The starting design was a 94-residue helical minibinder, modelled with its third and fourth helices lying against CML34, a probable calcium-binding protein from Brassicaceae. All structures and binding effects here are model predictions, and experiments might show something different.

Target sequence: MSAKRVFEKFDKNKDGKLSLDEFREVALAFSPYFTQEDIVKFFEEIDVDGNGELNADEFTSCIEKMLKEVFVFCDVDGDGKIPASESYVTMTSLGKKFTEETSAEKVRAADVDGDGYLNFDEFMALVIGDI

Starting binder sequence: SKEEKREEREEIKEIIKELLEERKKDDKDKKKLEELLEKLRERIKEGLAYYEANADPDDEEDRYILRLLRRLAYAFENGEYPFLMIALRIFENR

Modelled complex:
């Protein structure tokens, strides 16, 4: 699943925009740890023109940038890939209700080349795919 | 020393734990949250200063923690709130 597909899933009236209420649903699906205050602050940072709605480009860019910064934060060696075990720590830190066994299954599925590491695209697909 | 480095990390983690526990409460205390955020900001600055002076450049873990502390300090200074909340949980869970 991609950030664009997440946008399309939550854009219920398909007008190419997300309201604050629609964004709230996305944010809570992403992590149950976000408070209402967090969600409003996120929305206001993304909604640069202050019109009360997010277009697909604003949303997609924000999600990808956020996940890239998280990925870099987890990338111990700085080599553009993270151990599959770090993905479990990240999913737990987001508040996803994974057992270690269920997480291992999802990580194996995301690890397309089977090398025990995730590149950014695999990592993003893992984090977003639970939405 | 390794023990001192661990103590630096654990002191930061204790503040993170307290902040995250208060944030979970239905009746959360906004003044306490602000005080904990400021305490955490300052403790991260202190931990960063310690690691800048004492990290072994040949030790992979030392380099990683230094990079994490630099990124956290930057996030605090620049108000990167969404990233900061995620990064604090990741740091605490290490």
């Amino acid at each position: 699943m991609s950030a664009k597909r997440v946008f399309e899933k939550f854009d219920k009236n398909k007008d190419g925009k997300l309201s604050l209420d629609e964004f709230r649903e996305v944010a809570l699906a992403f992590s149950p740890y976000f408070t209402q205050e967090d969600i409003v602050k996120f929305f206001e940072e993304i909604d640069v023109d202050g019109n009360g709605e997010l277009n697909a480009d604003e949303f997609t860019s924000c999600i990808e940038k956020m996940l890239k910064e998280v990925f870099v934060f987890c990338d111990v060696d700085g080599d553009g890939k993270i151990p599959a075990s770090e993905s479990y720590v990240t999913m737990t830190s987001l508040g996803k209700k994974f057992t270690e066994e269920t997480s291992a299954e999802k990580v194996r599925a995301a690890d397309v080349d089977g090398d025990g590491y995730l590149n950014f695209d695999e990592f993003m697909a893992l984090v977003i795919g639970d939405i | 020393s390794k023990e001192e480095k661990r103590e630096e990390r654990e002191e930061i983690k204790e503040i993170i734990k307290e902040l995250l526990e208060e944030r979970k409460k239905d009746d959360k205390d906004k003044k306490k949250l602000e005080e904990l955020l400021e305490k955490l900001r300052e403790r991260i600055k202190e931990g960063l200063a310690y690691y800048e002076a004492n990290a072994d450049p040949d030790d992979e873990e030392d380099r990683y923690i230094l990079r994490l502390l630099r990124r956290l300090a930057y996030a605090f200074e620049n108000g990167e709130y969404p990233f900061l909340m995620i990064a604090l949980r990741i740091f605490e869970n290490r």

Much of the interface gathered around the target's F73, which met L68, R71 and L72 from binder helix 3 and F83, A87 and I90 from helix 4. Nearby, the binder's I86 rested on a hydrophobic patch made of target residues F34, M66, V70 and L94. Binder arginines R23, R71 and R94 formed salt bridges with the target's D38, E69 and E86, respectively. Each candidate was made from the running best, initially this design, and compared with it.

The first candidate, E7K+P57E, was predicted to impair binding. Neither position, in helix 1 and a loop respectively, touched the target steadily before or after. Elsewhere, the binder's F83 traded target V70 and F73 for F42, but the contacts did not explain how the mutations caused this shift.

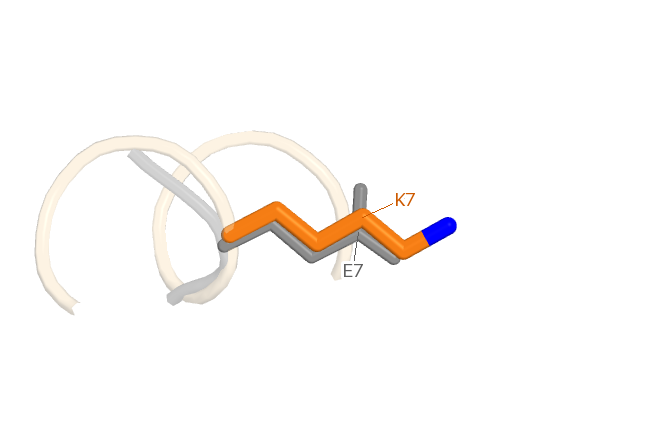
E7K, with the old binder laid onto the new pose and no target residue near enough to draw; close-ups show old side chains in gray, new ones in orange and target residues in blue. Each close-up shows one of several predicted models, with close polar atoms joined by dashes; the text follows the consensus of the predictions, so the two can differ.

E60Y+L72T left predicted affinity about the same and was not kept. In helix 3, tyrosine removed a negative charge near the target's D77 while staying against V76, and the shorter threonine lost leucine's contact with target F73. The binder's R63 also gained a salt bridge to D77, so gains and losses may have cancelled.

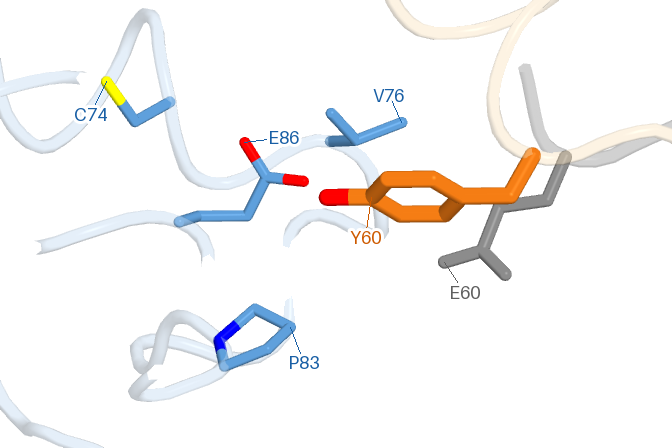
E60Y with target C74, V76, P83 and E86, the old binder laid onto the new pose.

R67M+L68W+I86F was predicted to destabilize the complex. The binder could not be placed reliably, leaving its new contacts unknown. Methionine cannot reproduce arginine's side-chain hydrogen bonds to the target backbone at V72, D75 and V76, and the larger aromatics may have crowded the interface, but no single mutation could be blamed.

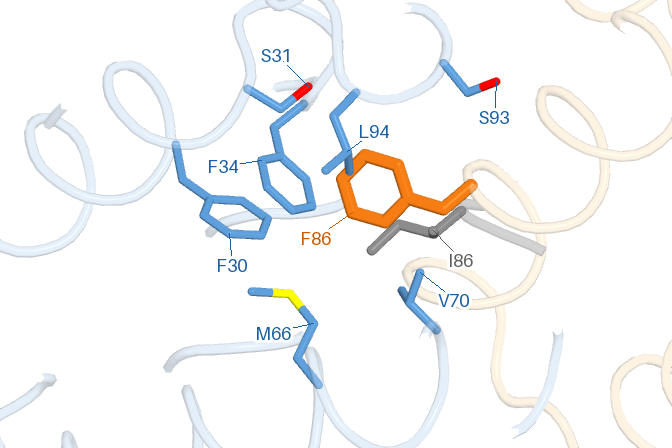
I86F with target F30, S31, F34, M66, V70, S93 and L94.

With S1G+P57E+R71H, predicted affinity decreased, and the binding arrangement was again uncertain. Of the original residues, only R71 in helix 3 had steadily engaged the target, pairing with E69 and lying against F73. A shorter, mostly neutral histidine would probably lose that salt bridge, although the loop mutations may also have mattered.

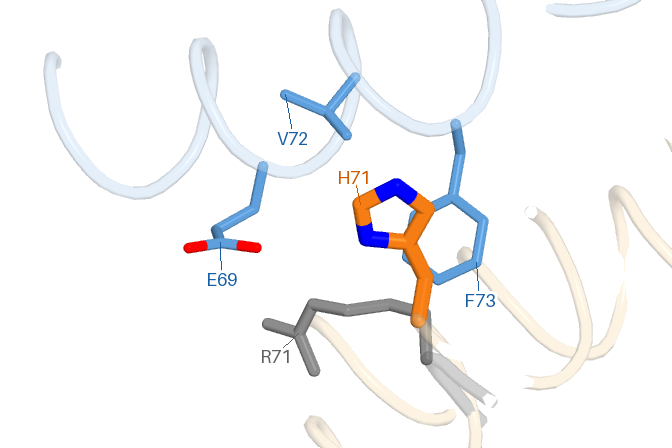
R71H with target E69, V72 and F73.

I86V on its own was expected to hurt, and it yielded no dependable model of the complex. Valine is just one carbon smaller than isoleucine. The result suggested that this helix 4 position needed the extra reach to cover the target's F34, M66, V70 and L94.

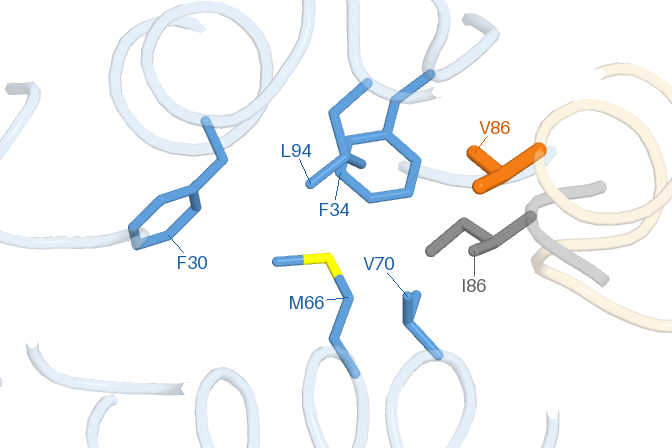
I86V with target F30, F34, M66, V70 and L94.

L68Q was predicted to improve binding and became the running best. Glutamine lay against the target's F73 as leucine had, while the binder's R67 lost its hydrogen bond to the backbone of target V72. These contacts did not explain the gain, though a polar tip may have suited this part of helix 3 better.

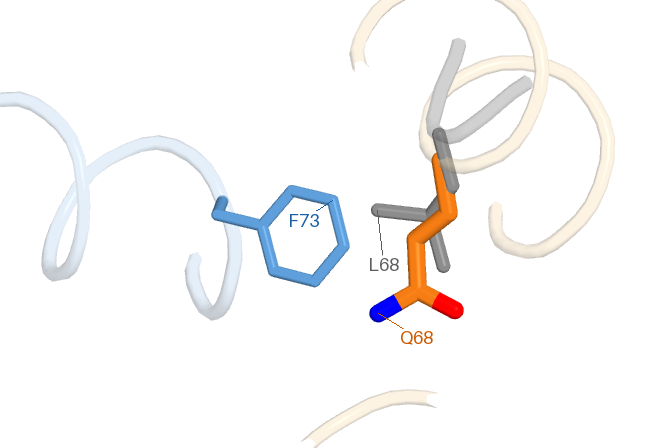
L68Q beside target F73.

Next came E60P+I90M, which was predicted to impair binding. Proline removed the negative charge near target D77, but it only grazed V76 and may have strained helix 3. In helix 4, methionine kept contact with the target's F73 while exchanging C74 and S93 for V70 and T90. Either change could have been responsible.

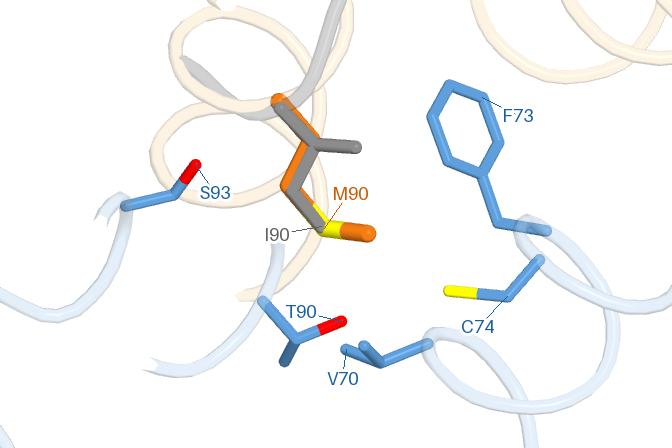
I90M with target V70, F73, C74, T90 and S93.

For R23I+F83S, predicted affinity decreased sharply. Isoleucine in helix 1 gave up the salt bridge to target D38. In helix 4, serine formed a hydrogen bond to the target's E69, but it replaced a ring that had covered E69, V70 and F73. A small polar contact was probably poor compensation for losing both a charge pair and broad hydrophobic packing.

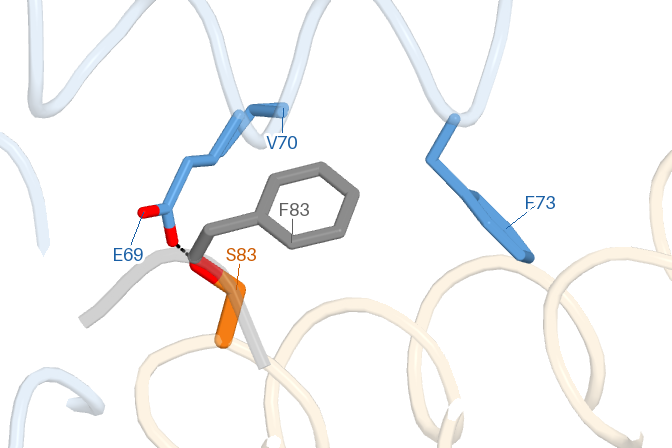
F83S with target E69, V70 and F73.

Y64I+R67H was predicted to stabilize the complex, and both helix 3 mutations were carried forward. Tyrosine had touched the target's C74 and V76, whereas isoleucine touched only V76. Histidine also leaned on V76, and it hydrogen-bonded to the target backbone at V72 and F73, where arginine had used D75 and V76.

Meanwhile, the binder's Q68 gained a hydrogen bond to the backbone of target F73, and its E60 no longer sat near target V76 and D77. The benefit may have come from a better fit along this whole stretch.

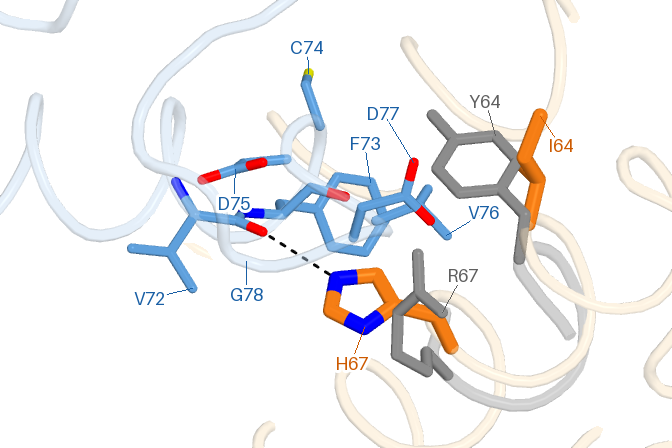
R67H and Y64I with target V72, F73, C74, D75, V76, D77 and G78.

K24Q+E60R+E80N was expected to help and became the running best. None of the replaced residues had a steady target contact at this stage, and each replacement found one. Q24 in helix 1 lay against the target's Y33 and hydrogen-bonded to its backbone, R60 formed a salt bridge with target D77, and the loop residue N80 hydrogen-bonded to target E69. Removing glutamates plausibly suited this acidic surface, though the individual contributions were not separated.

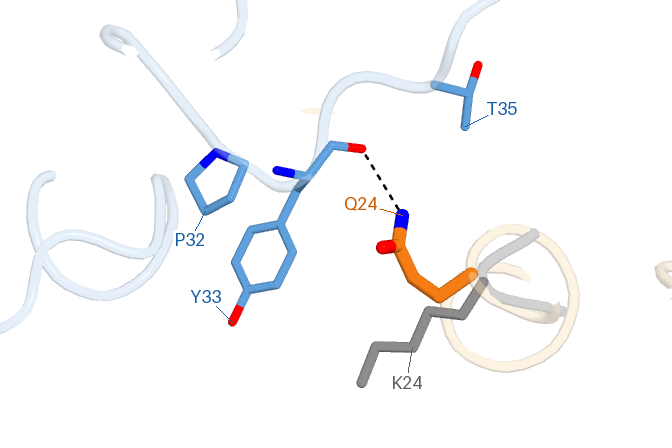
K24Q with target P32, Y33 and T35.

F83N+I86V+I90E was predicted to destabilize the complex severely, and no trustworthy placement emerged. The original helix 4 side chains had together covered much of the target's hydrophobic surface, including F34, M66, V70, F73 and L94. Making them polar, smaller and charged, respectively, probably stripped away the heart of the interface.

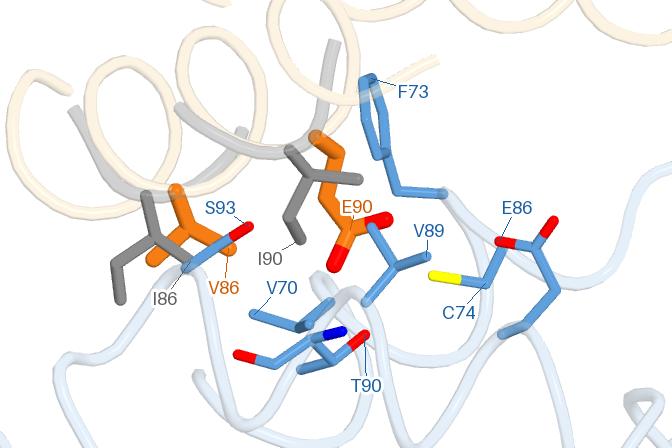
I86V and I90E, laid onto the earlier design's pose, with target V70, F73, C74, E86, V89, T90 and S93.

L33V made no appreciable difference to predicted affinity, so the running best stood. This helix 2 position had no lasting contact with the target as either leucine or valine, which may be why shortening it was tolerated.

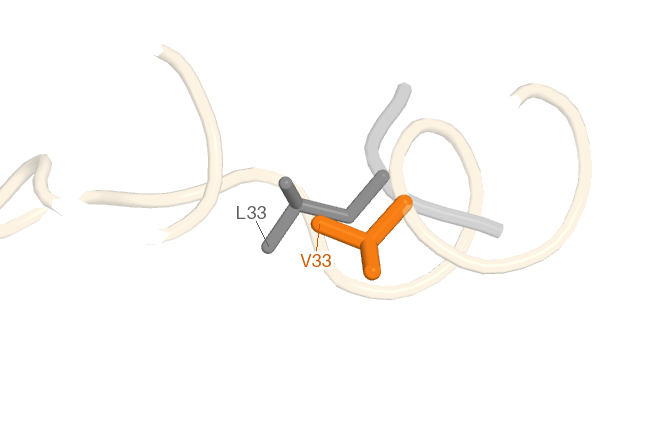
L33V, with no target residue near enough to draw.

With P82I+E92K, predicted affinity increased, and both helix 4 mutations were kept. Proline had touched only the target's F42 in the running best, while isoleucine reached F34 and D38 as well. Position 92 made no steady contact in either form. Broader packing was the more visible explanation, but the charge reversal could also have helped against an acidic target.

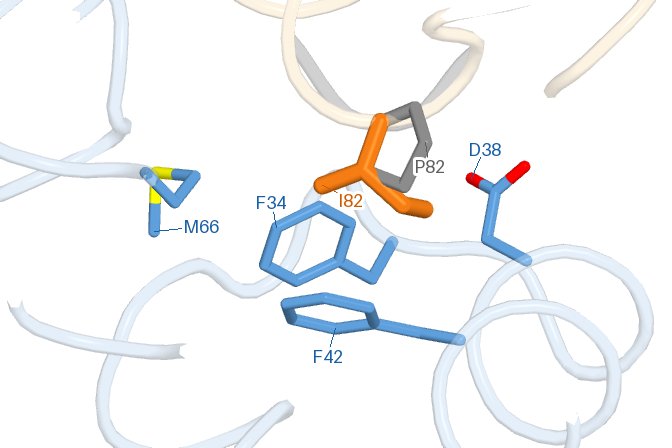
P82I with target F34, D38, F42 and M66.

R23E+I64M+F91K was predicted to impair binding. Glutamate turned the salt bridge with target D38 into a meeting of negative charges, a likely penalty. Methionine stayed against the target's V76, and lysine lost the glancing contact that the binder's F91 had made with target F73. Elsewhere, the binder's Q68 lost its hydrogen bond to the target backbone, and its I86 lost contact with target F34.

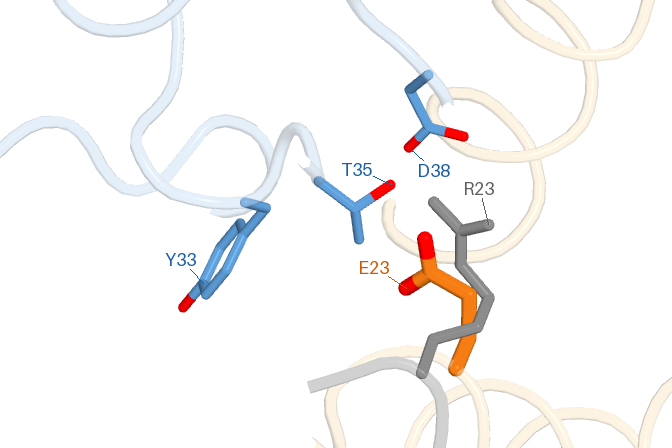
R23E with target Y33, T35 and D38.

Q24K+A87E was expected to hurt. Restoring lysine removed the hydrogen bond to the backbone of target Y33. In helix 4, glutamate still touched the target's F73 but brought a negative charge close to E69. The binder's F83 also slipped from target V70 and F73 to F42, and its N80 switched from target E69 to E45. A renewed salt bridge between binder R71 and target E69 was apparently not enough to compensate.

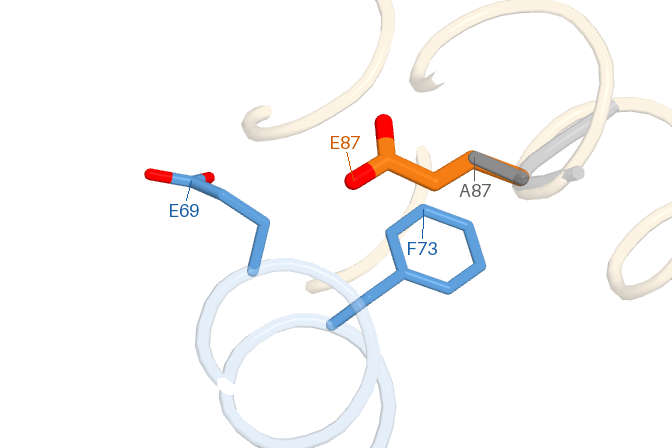
A87E with target E69 and F73.

Q68L+I82P brought a large decrease in predicted affinity. Both mutations restored starting residues. Leucine remained against target F73 but could not make glutamine's hydrogen bond to its backbone, and proline kept target F42 while losing F34 and D38. This agreed with the earlier results at both positions without showing which mattered more.

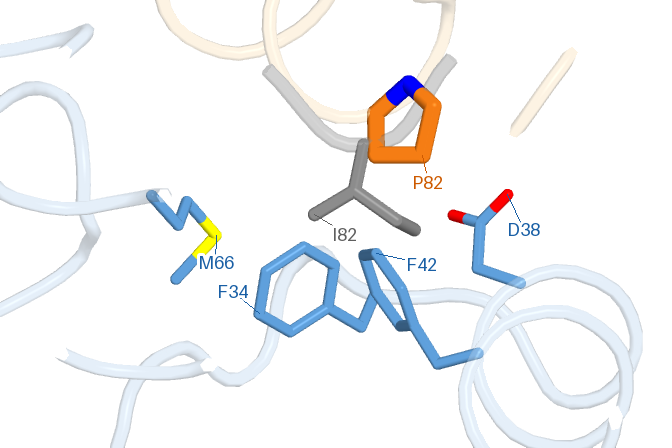
I82P with target F34, D38, F42 and M66.

R60N+Q68I was predicted to impair binding greatly. Asparagine lost the salt bridge to target D77, and isoleucine touched target F73 without hydrogen-bonding to it. The binder's I86 also lost contact with target M66. The outcome suggested that packing alone could not replace the polar links along helix 3.

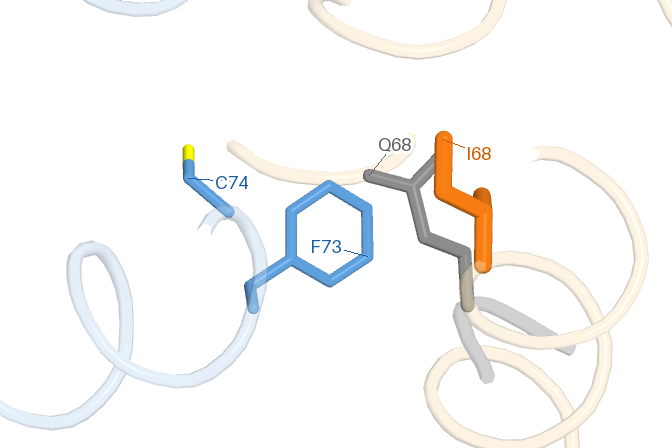
Q68I with target F73 and C74.

The overall best design carried K24Q+E60R+Y64I+R67H+L68Q+E80N+P82I+E92K. It was predicted to bind far better than the starting design, and its interface was modelled with confidence.

Final binder sequence: SKEEKREEREEIKEIIKELLEERQKDDKDKKKLEELLEKLRERIKEGLAYYEANADPDDREDRIILHQLRRLAYAFENGNYIFLMIALRIFKNR

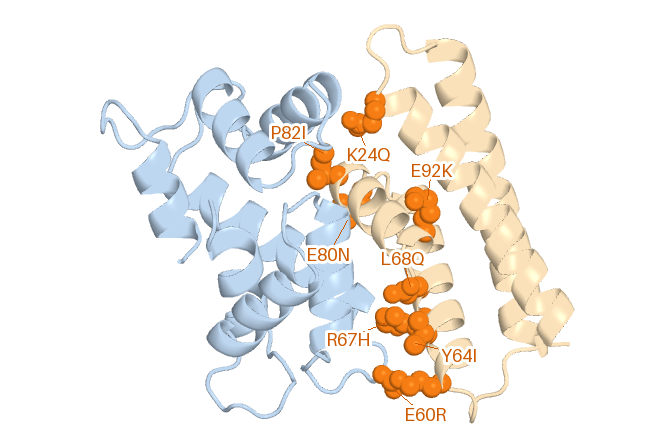
The whole final complex, with the target in pale blue, the binder in pale orange and side chains that differ from the start as orange spheres.

Against CML34, the predictions favor a hydrophobic face on binder helix 4. That means I82 against the target's F34 and F42, a large ring at 83 over V70 and F73, I86 on the patch around M66 and L94, and a small A87 and branched I90 beside F73. On helix 3, they favor side chains that both pack and hydrogen-bond to the target backbone, namely H67 and Q68, with I64 resting on target V76. Around the edge, they favor positive or neutral polar partners: binder R23 for target D38, R60 and R63 for D77, N80 for E69, and Q24 for the backbone of Y33.

The predictions argue against shortening the binder's I86, making 83 or 90 polar, returning 68 to a purely hydrophobic residue, or placing acids at 23 and 87 near the target's own. Only the preferences for glutamine over leucine at 68 and isoleucine over valine at 86 came from single mutations. The rest are inferred from modelled contacts and from mutations made together.